Shaping a minibinder against rhodanese

The starting design is a 70-residue minibinder that lays its second helix, the following loop and part of its third helix against a rhodanese from Pseudomonadota.

Target sequence: MIKTKGGTVSNLDDILSNGNTRGKQSSLPYAGALTPQETYTLIDQGNGVVLVDVRSRAELELVGRVPLAKHIEWASYPGMVPNPDFAAQLQTQVDKNSTVIFMCRTGGRSHNAALLAQQLGYGNAYNMLEGFEGEANEFKQRTLINGWKQAGLPWNN

Starting binder: ESLSDVDYSGMTVEEIYERLKGKEDKIKEFLKSRGINVSAELLKEILAFLAEYKKEQPFNNELIDEIFNL

Predicted structure:
């Protein structure tokens, strides 16, 4: 059960229940999957909810960032080499009792991050669907179909 | 030679990276003018990211487009 920052029970539990149901329907090996709007509502209004952006440092600098998110890089350029310190950095920055939501560009890296978090004992780990930039259109352009930016949610360049 | 004069369509990621590396001082100066101060390590990561992006994706990002006009 998640309490609001004002201490009142709210529809935030319904949001998490929806995410959990999606996870069961998709057989996800972690707590569930959330949309960008659901994620924003949870981090804006909920206590003990942490958003972790697992994109590369280059993406944060050049594509933009979510001001409310923590940053723990999953893999780095060149070659998208896995971050060997990811587990330690996660455990230093995020309490295991937190509801933790992972995001990346489109949901792939953050799926792997959520899986690892579950294995490390984060019982309330979620993947953010669609990611920051979303799917590419037929011209290989992003931010026009879905994702955090397309949804009009707060971000900085 | 401007990065905008380059035909990227036949280049590997490594070839694009070397073109960007040839402009790294200009890229760093441009980023600084936009309030983005990067270490030498981060600049190398940025150039690698840009090479991958240019090879795989058209940009619809003004900052990245400006970099490729340097």

Binder residues Ile46, Phe49, Leu50, Leu63, Ile64 and Ile67 gather around Leu62 on a target helix. The binder's Glu41 and Glu45 form salt bridges with target Arg57, while its Ala48 and Glu52 meet a target loop at Pro78 and Tyr77. All structures and binding effects here are model predictions, so experiments might show something different.

Do A48L, L50V and E52R together strengthen or weaken the predicted complex? In the binder's second helix, Ala48, Leu50 and Glu52 touch target Pro78, Leu62 and Tyr77, respectively. The substitutions weaken it greatly and are dropped. Leu48 and Arg52 keep the same partners, but Val50 hardly reaches target Leu62. Lost nonpolar contact may contribute, though the three effects cannot be separated.

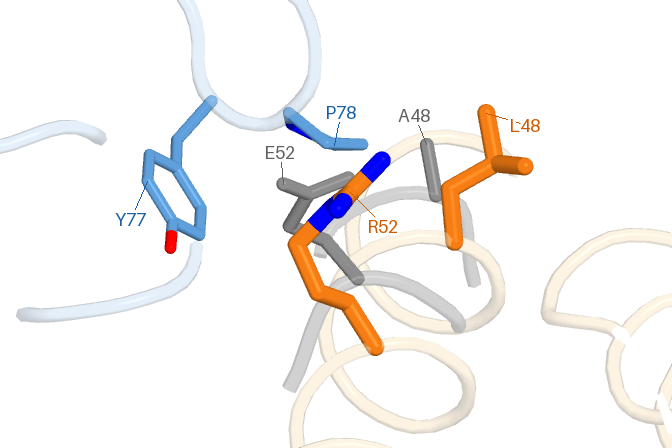
E52R and A48L beside target Tyr77 and Pro78, with old side chains gray, new ones orange and target residues blue. The close-ups each come from a single predicted structure, whose polar contacts are dashed; the text goes by what most predictions agree on, which may be fewer bonds.

Does F49Y improve complementarity at the interface? Phe49, in the binder's second helix, lies against target Ala58, Glu59, Leu62, Val63 and Tyr77. Yes, predicted binding improves, and this candidate becomes the best design so far. Tyr49 keeps those neighbours except Val63. Its hydroxyl may suit a partly polar site, but no new hydrogen bond appears to explain the gain.

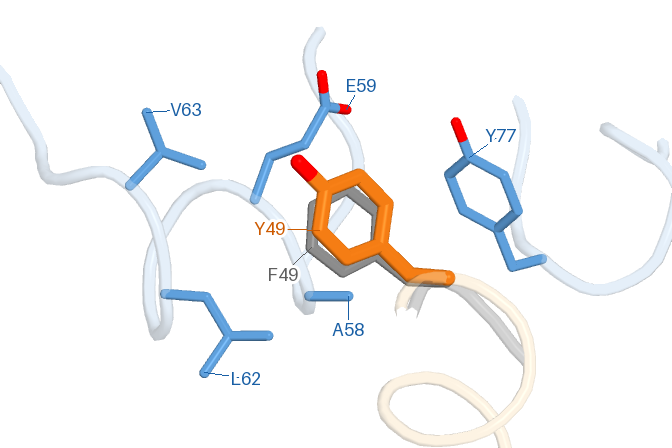
F49Y among target Ala58, Glu59, Leu62, Val63 and Tyr77.

Is the combination of G10S, P58S and D65Q favourable or unfavourable for binding? The binder's loop residue Pro58 only grazes target Lys140, while its Gly10, in another loop, and Asp65, in the third helix, make no lasting contact. The prediction is favourable, and all three substitutions are carried forward.

Ser58 hydrogen-bonds to the backbone of target Phe139 and pairs backbone to backbone with target Lys140, and binder Gln57 gains a hydrogen bond to target Arg142. Ser10 and Gln65 remain unengaged. Replacing proline frees a backbone NH, a plausible cause of the gain, although P58S is not tested alone.

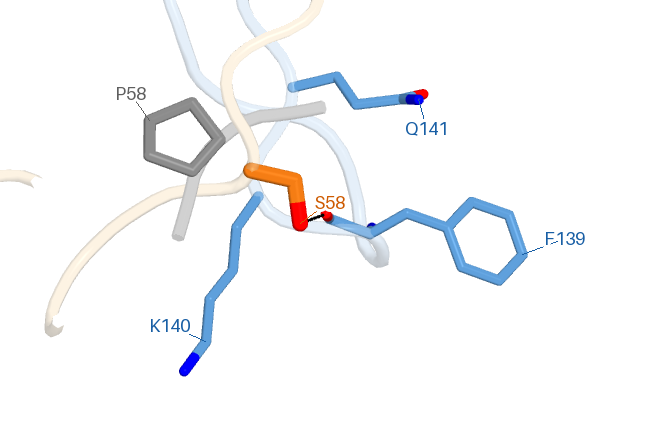
P58S beside target Phe139, Lys140 and Gln141.

What is the binding outcome of E52Q? Binder Glu52 rests against target Tyr77 and, in the best design so far, hydrogen-bonds to the backbone of target Gly79. No meaningful shift is predicted, so glutamate stays. Gln52 keeps the Tyr77 contact without the Gly79 bond, and binder Ser58 trades its bond to target Phe139 for contact with target Lys140. Neither those bonds nor this charge seems essential.

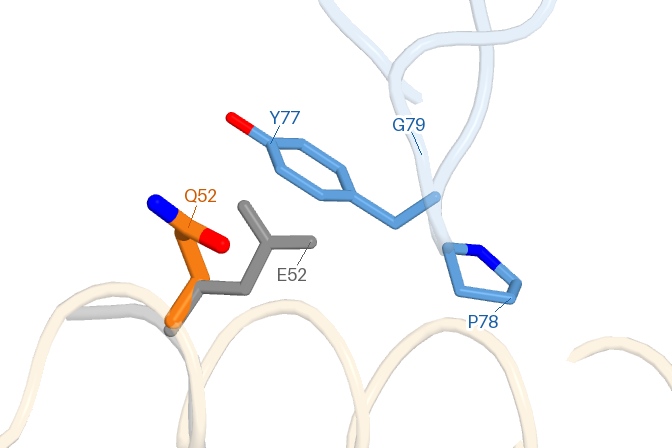
E52Q beside target Tyr77, Pro78 and Gly79.

What happens to affinity when E45Y, E52F and I64V are introduced? Binder Glu45 pairs with target Arg57 near the like charge of target Glu73, Glu52 meets target Tyr77 and Gly79, and third-helix Ile64 touches target Leu62. Predicted affinity falls sharply, and the candidate is set aside.

Tyr45 and Phe52 lean on target Arg57 and Tyr77 without the old polar bonds, and Val64 loses steady contact. Binder Glu41 also loses its salt bridge, though Ile46 picks up target Glu61. Reduced charge pairing and thinner cover over target Leu62 could both matter.

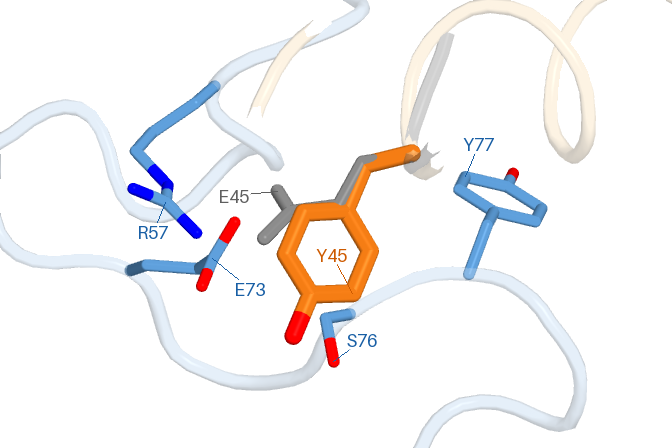
E45Y with target Arg57, Glu73, Ser76 and Tyr77.

Is S58I a gain, a loss or neutral for binding? Binder Ser58 hydrogen-bonds to the target backbone at Phe139 and Lys140. The substitution is computed to be neutral, and serine stays. Ile58 gives up the Phe139 bond, keeps the backbone pairing and lies against target Lys140 and Gln141. This suggests that the main chain matters more here than the side chain.

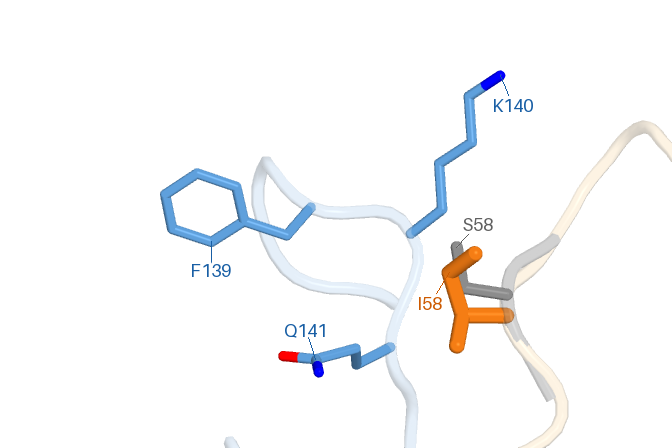
S58I next to target Phe139, Lys140 and Gln141.

Does I46L strengthen or weaken the complex? Ile46, in the binder's second helix, sits against target Ala58 and Leu62. It does neither in the prediction and is not kept. Leu46 holds both contacts and adds target Glu61, while binder Glu41 loses its bridge to target Arg57. A nonpolar side chain of the same size apparently serves about as well.

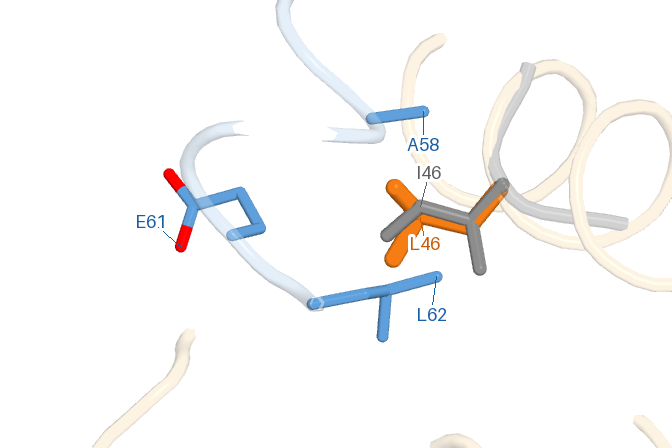
I46L with target Ala58, Glu61 and Leu62.

Do E45Y, Y49D and S58H improve the fit to the target? Binder Glu45 pairs with target Arg57, Tyr49 touches target Ala58, Glu59, Leu62 and Tyr77, and Ser58 bonds to target Phe139 and Lys140. No, predicted binding worsens greatly, and none is kept. The binder cannot be placed reliably, so its new contacts are unknown. Swapping an aromatic ring for a negative charge near target Glu59 and Leu62 is one plausible cause.

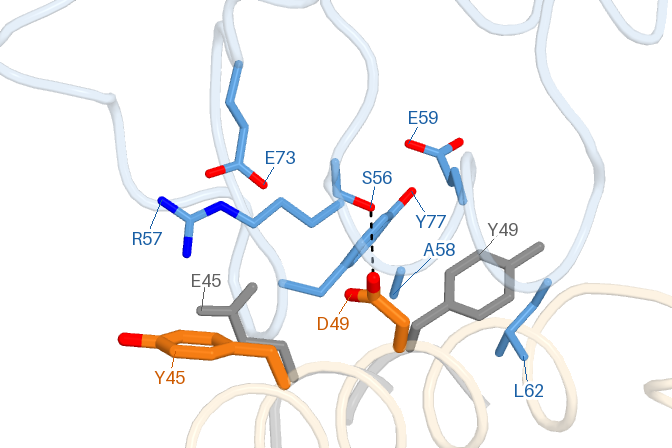
Y49D and E45Y with target residues including Arg57, Glu59, Leu62 and Tyr77.

Is I46T favourable or unfavourable for binding? Binder Ile46 covers the nonpolar side chains of target Ala58 and Leu62. The prediction is unfavourable, so isoleucine stays. Thr46 only brushes those residues, binder Ile64 loses target Leu62, and the bridge from binder Glu41 to target Arg57 disappears. Since leucine is tolerated, threonine is probably too small or too polar for this patch.

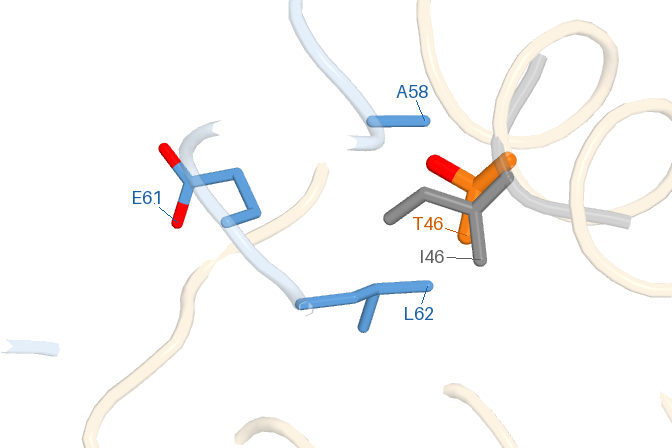
I46T beside target Ala58, Glu61 and Leu62.

What is the binding outcome of Y49I, L50Y and N60Q? Binder Tyr49 spans the target's Leu62 helix and Tyr77, Leu50 touches target Leu62, and loop residue Asn60 meets target Gln141 and bonds to the backbone of target Arg142. A large reduction is predicted, and the candidate is discarded. No dependable bound arrangement emerges. Removing a ring at binder position 49 while adding one at 50 may spoil the fit, but there are no contacts to confirm this.

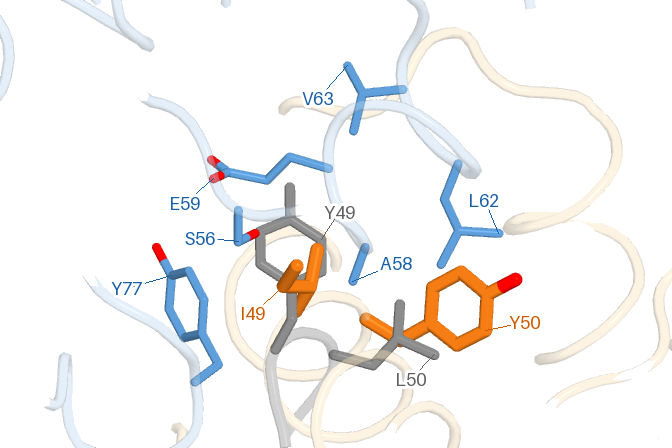
Y49I and L50Y with target residues including Ala58, Leu62, Val63 and Tyr77.

What happens to affinity when S58F enters the binder? The serine it replaces bonds to the backbone of target Phe139 and Lys140. Predicted affinity holds steady, and Ser58 remains. Like isoleucine, Phe58 preserves the backbone bond to target Lys140 and rests along that residue and target Gln141. The site seems to have room for a ring without rewarding it.

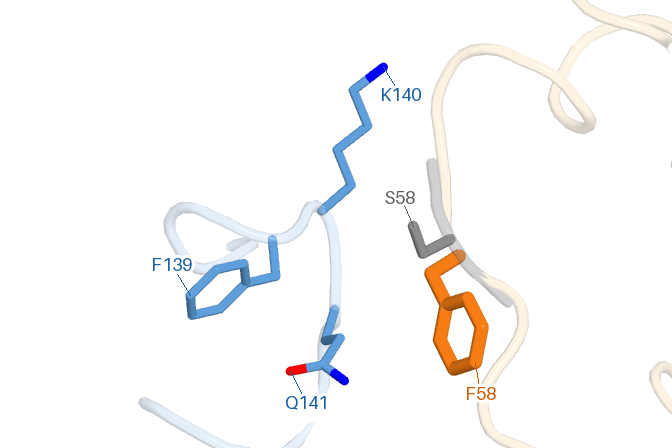
S58F alongside target Phe139, Lys140 and Gln141.

Does I46W count as a gain, a loss or neutral? Binder Ile46 nestles against target Ala58 and Leu62. The substitution is a large predicted loss for binding and is dropped. With no trustworthy placement of the binder, the reason is uncertain, but tryptophan is probably too bulky for a space that accepts isoleucine or leucine.

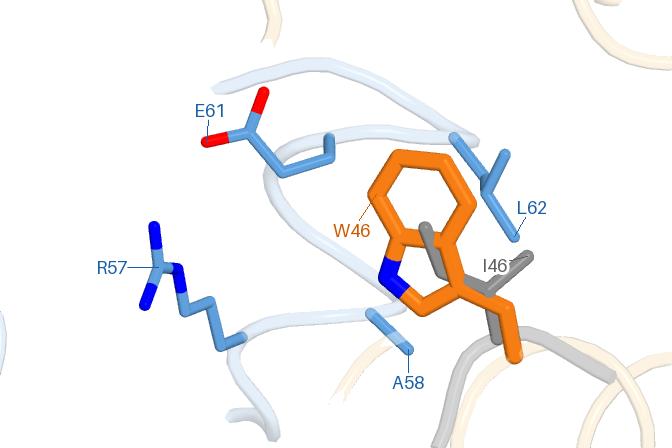
I46W with target Arg57, Ala58, Glu61 and Leu62.

Does S58L make the complex stronger or weaker? Binder Ser58 links its loop to the backbone of target Phe139 and Lys140. Modelled binding is about the same, so serine is retained. Leu58 keeps the backbone bond to target Lys140 and touches target Gln141, again suggesting that quite different side chains will do while that bond survives.

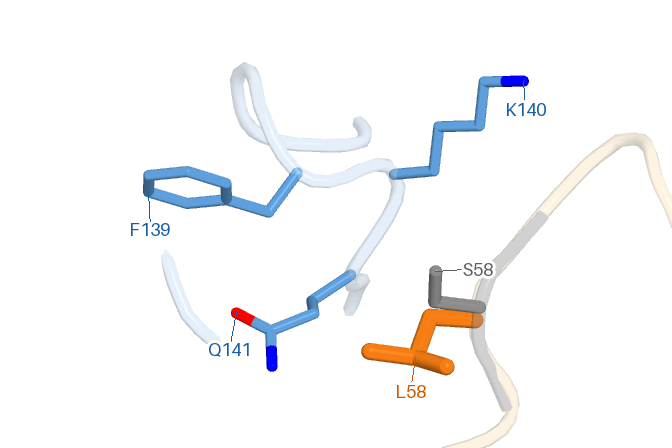
S58L near target Phe139, Lys140 and Gln141.

Do Y49F, E56D and S58P improve complementarity? Binder Tyr49 contacts target Ala58, Glu59, Leu62 and Tyr77, Glu56 at the end of the second helix skims target Lys140, and Ser58 bonds to target Phe139 and Lys140. No, predicted binding becomes much worse, and the best design so far stands.

Phe49 and Asp56 keep their predecessors' contacts, but Pro58 disengages. Binder Glu41 loses its salt bridge, and binder Ile46 loses target Leu62 as binder Ile67 gains it. The candidate reverses two substitutions from earlier improvements, and both reversals may contribute.

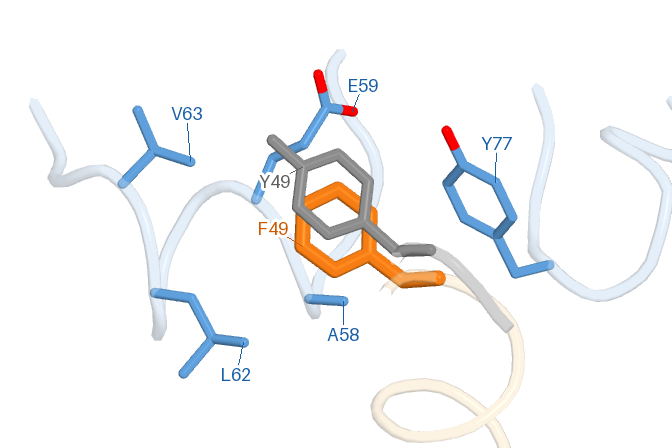
Y49F among target Ala58, Glu59, Leu62, Val63 and Tyr77.

Is E41Q favourable or unfavourable? Glu41, in the binder's second helix, forms a salt bridge with target Arg57. The substitution looks neutral for predicted binding and is not adopted. Gln41 scarcely meets the arginine, so this bridge appears dispensable, perhaps because binder Glu45 already supplies an opposite charge.

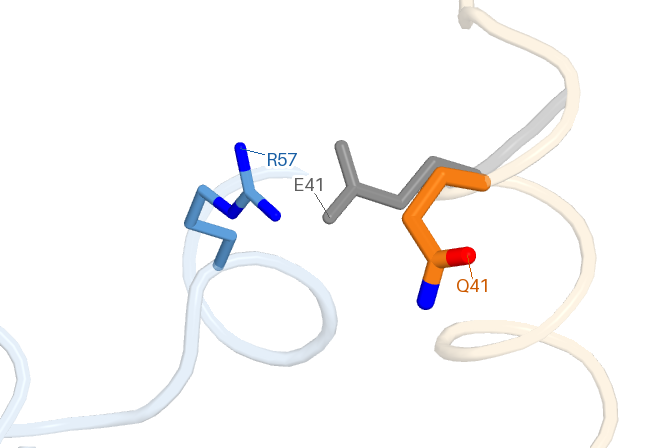
E41Q beside target Arg57.

How does binding fare with E56S, N60E and N61R? Binder Glu56 lightly touches target Lys140, while loop residues Asn60 and Asn61 hydrogen-bond to the target backbone at Arg142 and Leu62, respectively. A large reduction is predicted, and all three are dropped.

Ser56 remains peripheral. Glu60 touches target Arg142 without the backbone bond and sits near target Glu133. Arg61 hydrogen-bonds to target Leu62, Val63 and Asn157, but approaches target Lys149. Repulsion between like charges at either position may outweigh the added bonds.

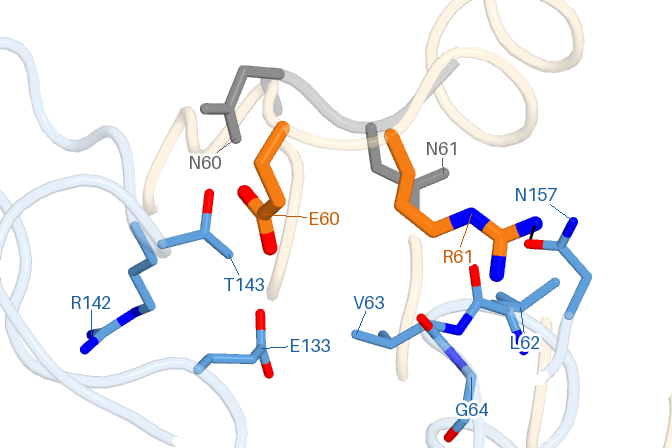
N61R and N60E with target residues including Leu62, Val63, Glu133, Arg142 and Asn157.

What happens to affinity when Y53W is introduced? Tyr53, in the binder's second helix, hydrogen-bonds to target Tyr77 and lies against both it and target Arg105. Predicted affinity rises, making this the best design so far. Trp53 retains those interactions, while binder Ser58 exchanges its bond to target Phe139 for contact with target Lys140. The broader ring may cover the tyrosine and arginine more fully, though the contacts alone do not explain the gain.

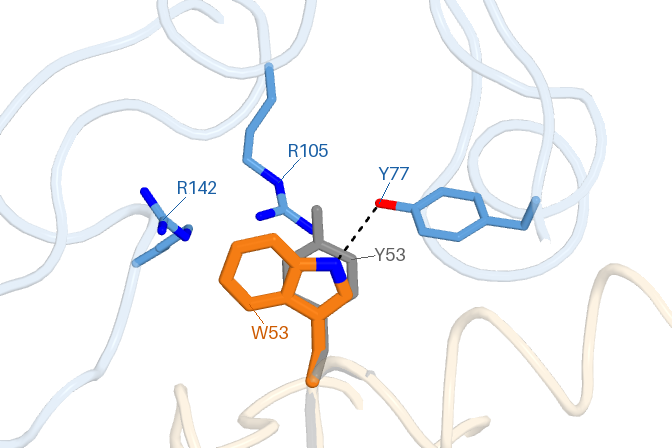
Y53W with target Tyr77, Arg105 and Arg142.

Is the candidate with E45N, A48L and E56F a gain, a loss or neutral? Binder Glu45 pairs with target Arg57, Ala48 touches target Tyr77 and Pro78, and Glu56 grazes target Lys140. It is a large loss in predicted binding and is not kept.

Asn45 makes no salt bridge and only brushes target Ala58 and Tyr77, and binder Leu42 loses target Glu61. Leu48 and Phe56 find no new partners. The missing charge pair is a likely contributor, though the added bulk could also matter.

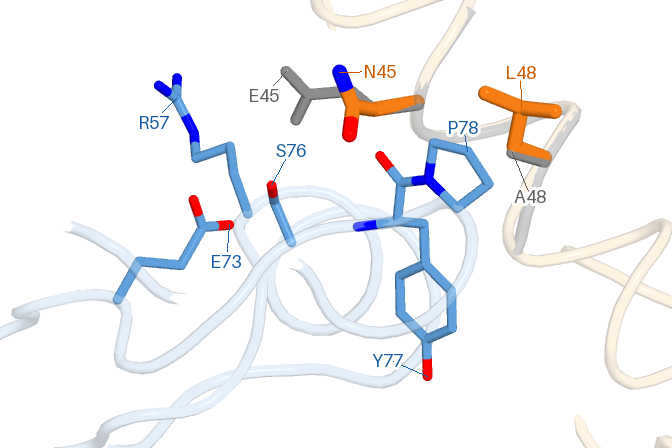
E45N and A48L with target Arg57, Glu73, Ser76, Tyr77 and Pro78.

The best design overall carries G10S, F49Y, Y53W, P58S and D65Q. It is predicted to bind far better than the starting design, with a confidently modelled interface.

Final binder: ESLSDVDYSSMTVEEIYERLKGKEDKIKEFLKSRGINVSAELLKEILAYLAEWKKEQSFNNELIQEIFNL

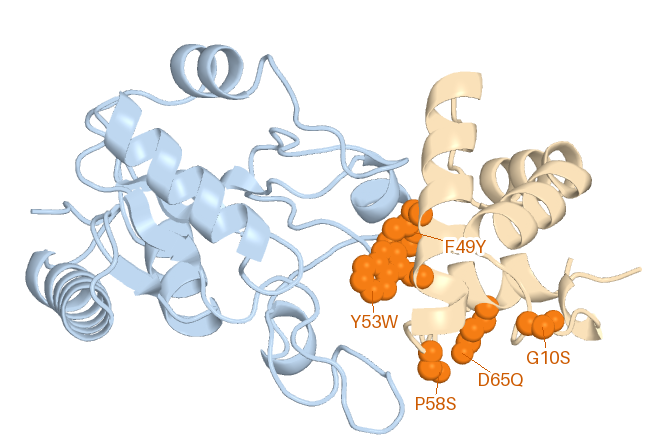
The whole final complex, with the target pale blue, the binder pale orange and side chains that differ from the start as orange spheres.

What does this target want from a binder? The predictions favour a close nonpolar fit around target Ala58 and Leu62, supplied by binder positions 46, 49, 50, 63 and 64. Position 46 suits isoleucine or leucine, and position 49 does better with tyrosine than phenylalanine. At binder position 53, tryptophan is preferred to tyrosine against target Tyr77 and Arg105.

Around that core, the favoured designs keep binder Glu45 opposite target Arg57, whereas the charge at binder position 41 is optional. The binder's Gln57, Asn60 and Asn61 provide uncharged hydrogen bonds, and its position 58 pairs with the backbone of target Lys140 whether it holds serine, isoleucine, leucine or phenylalanine.

The clearest things to avoid in the binder are threonine and tryptophan at position 46. On the less certain evidence of combined substitutions, the predictions also discourage proline at 58, losing the acid at 45 or the ring at 49, enlarging Ala48, shortening Leu50 or Ile64, and placing charges at 60 and 61 beside like charges on the target.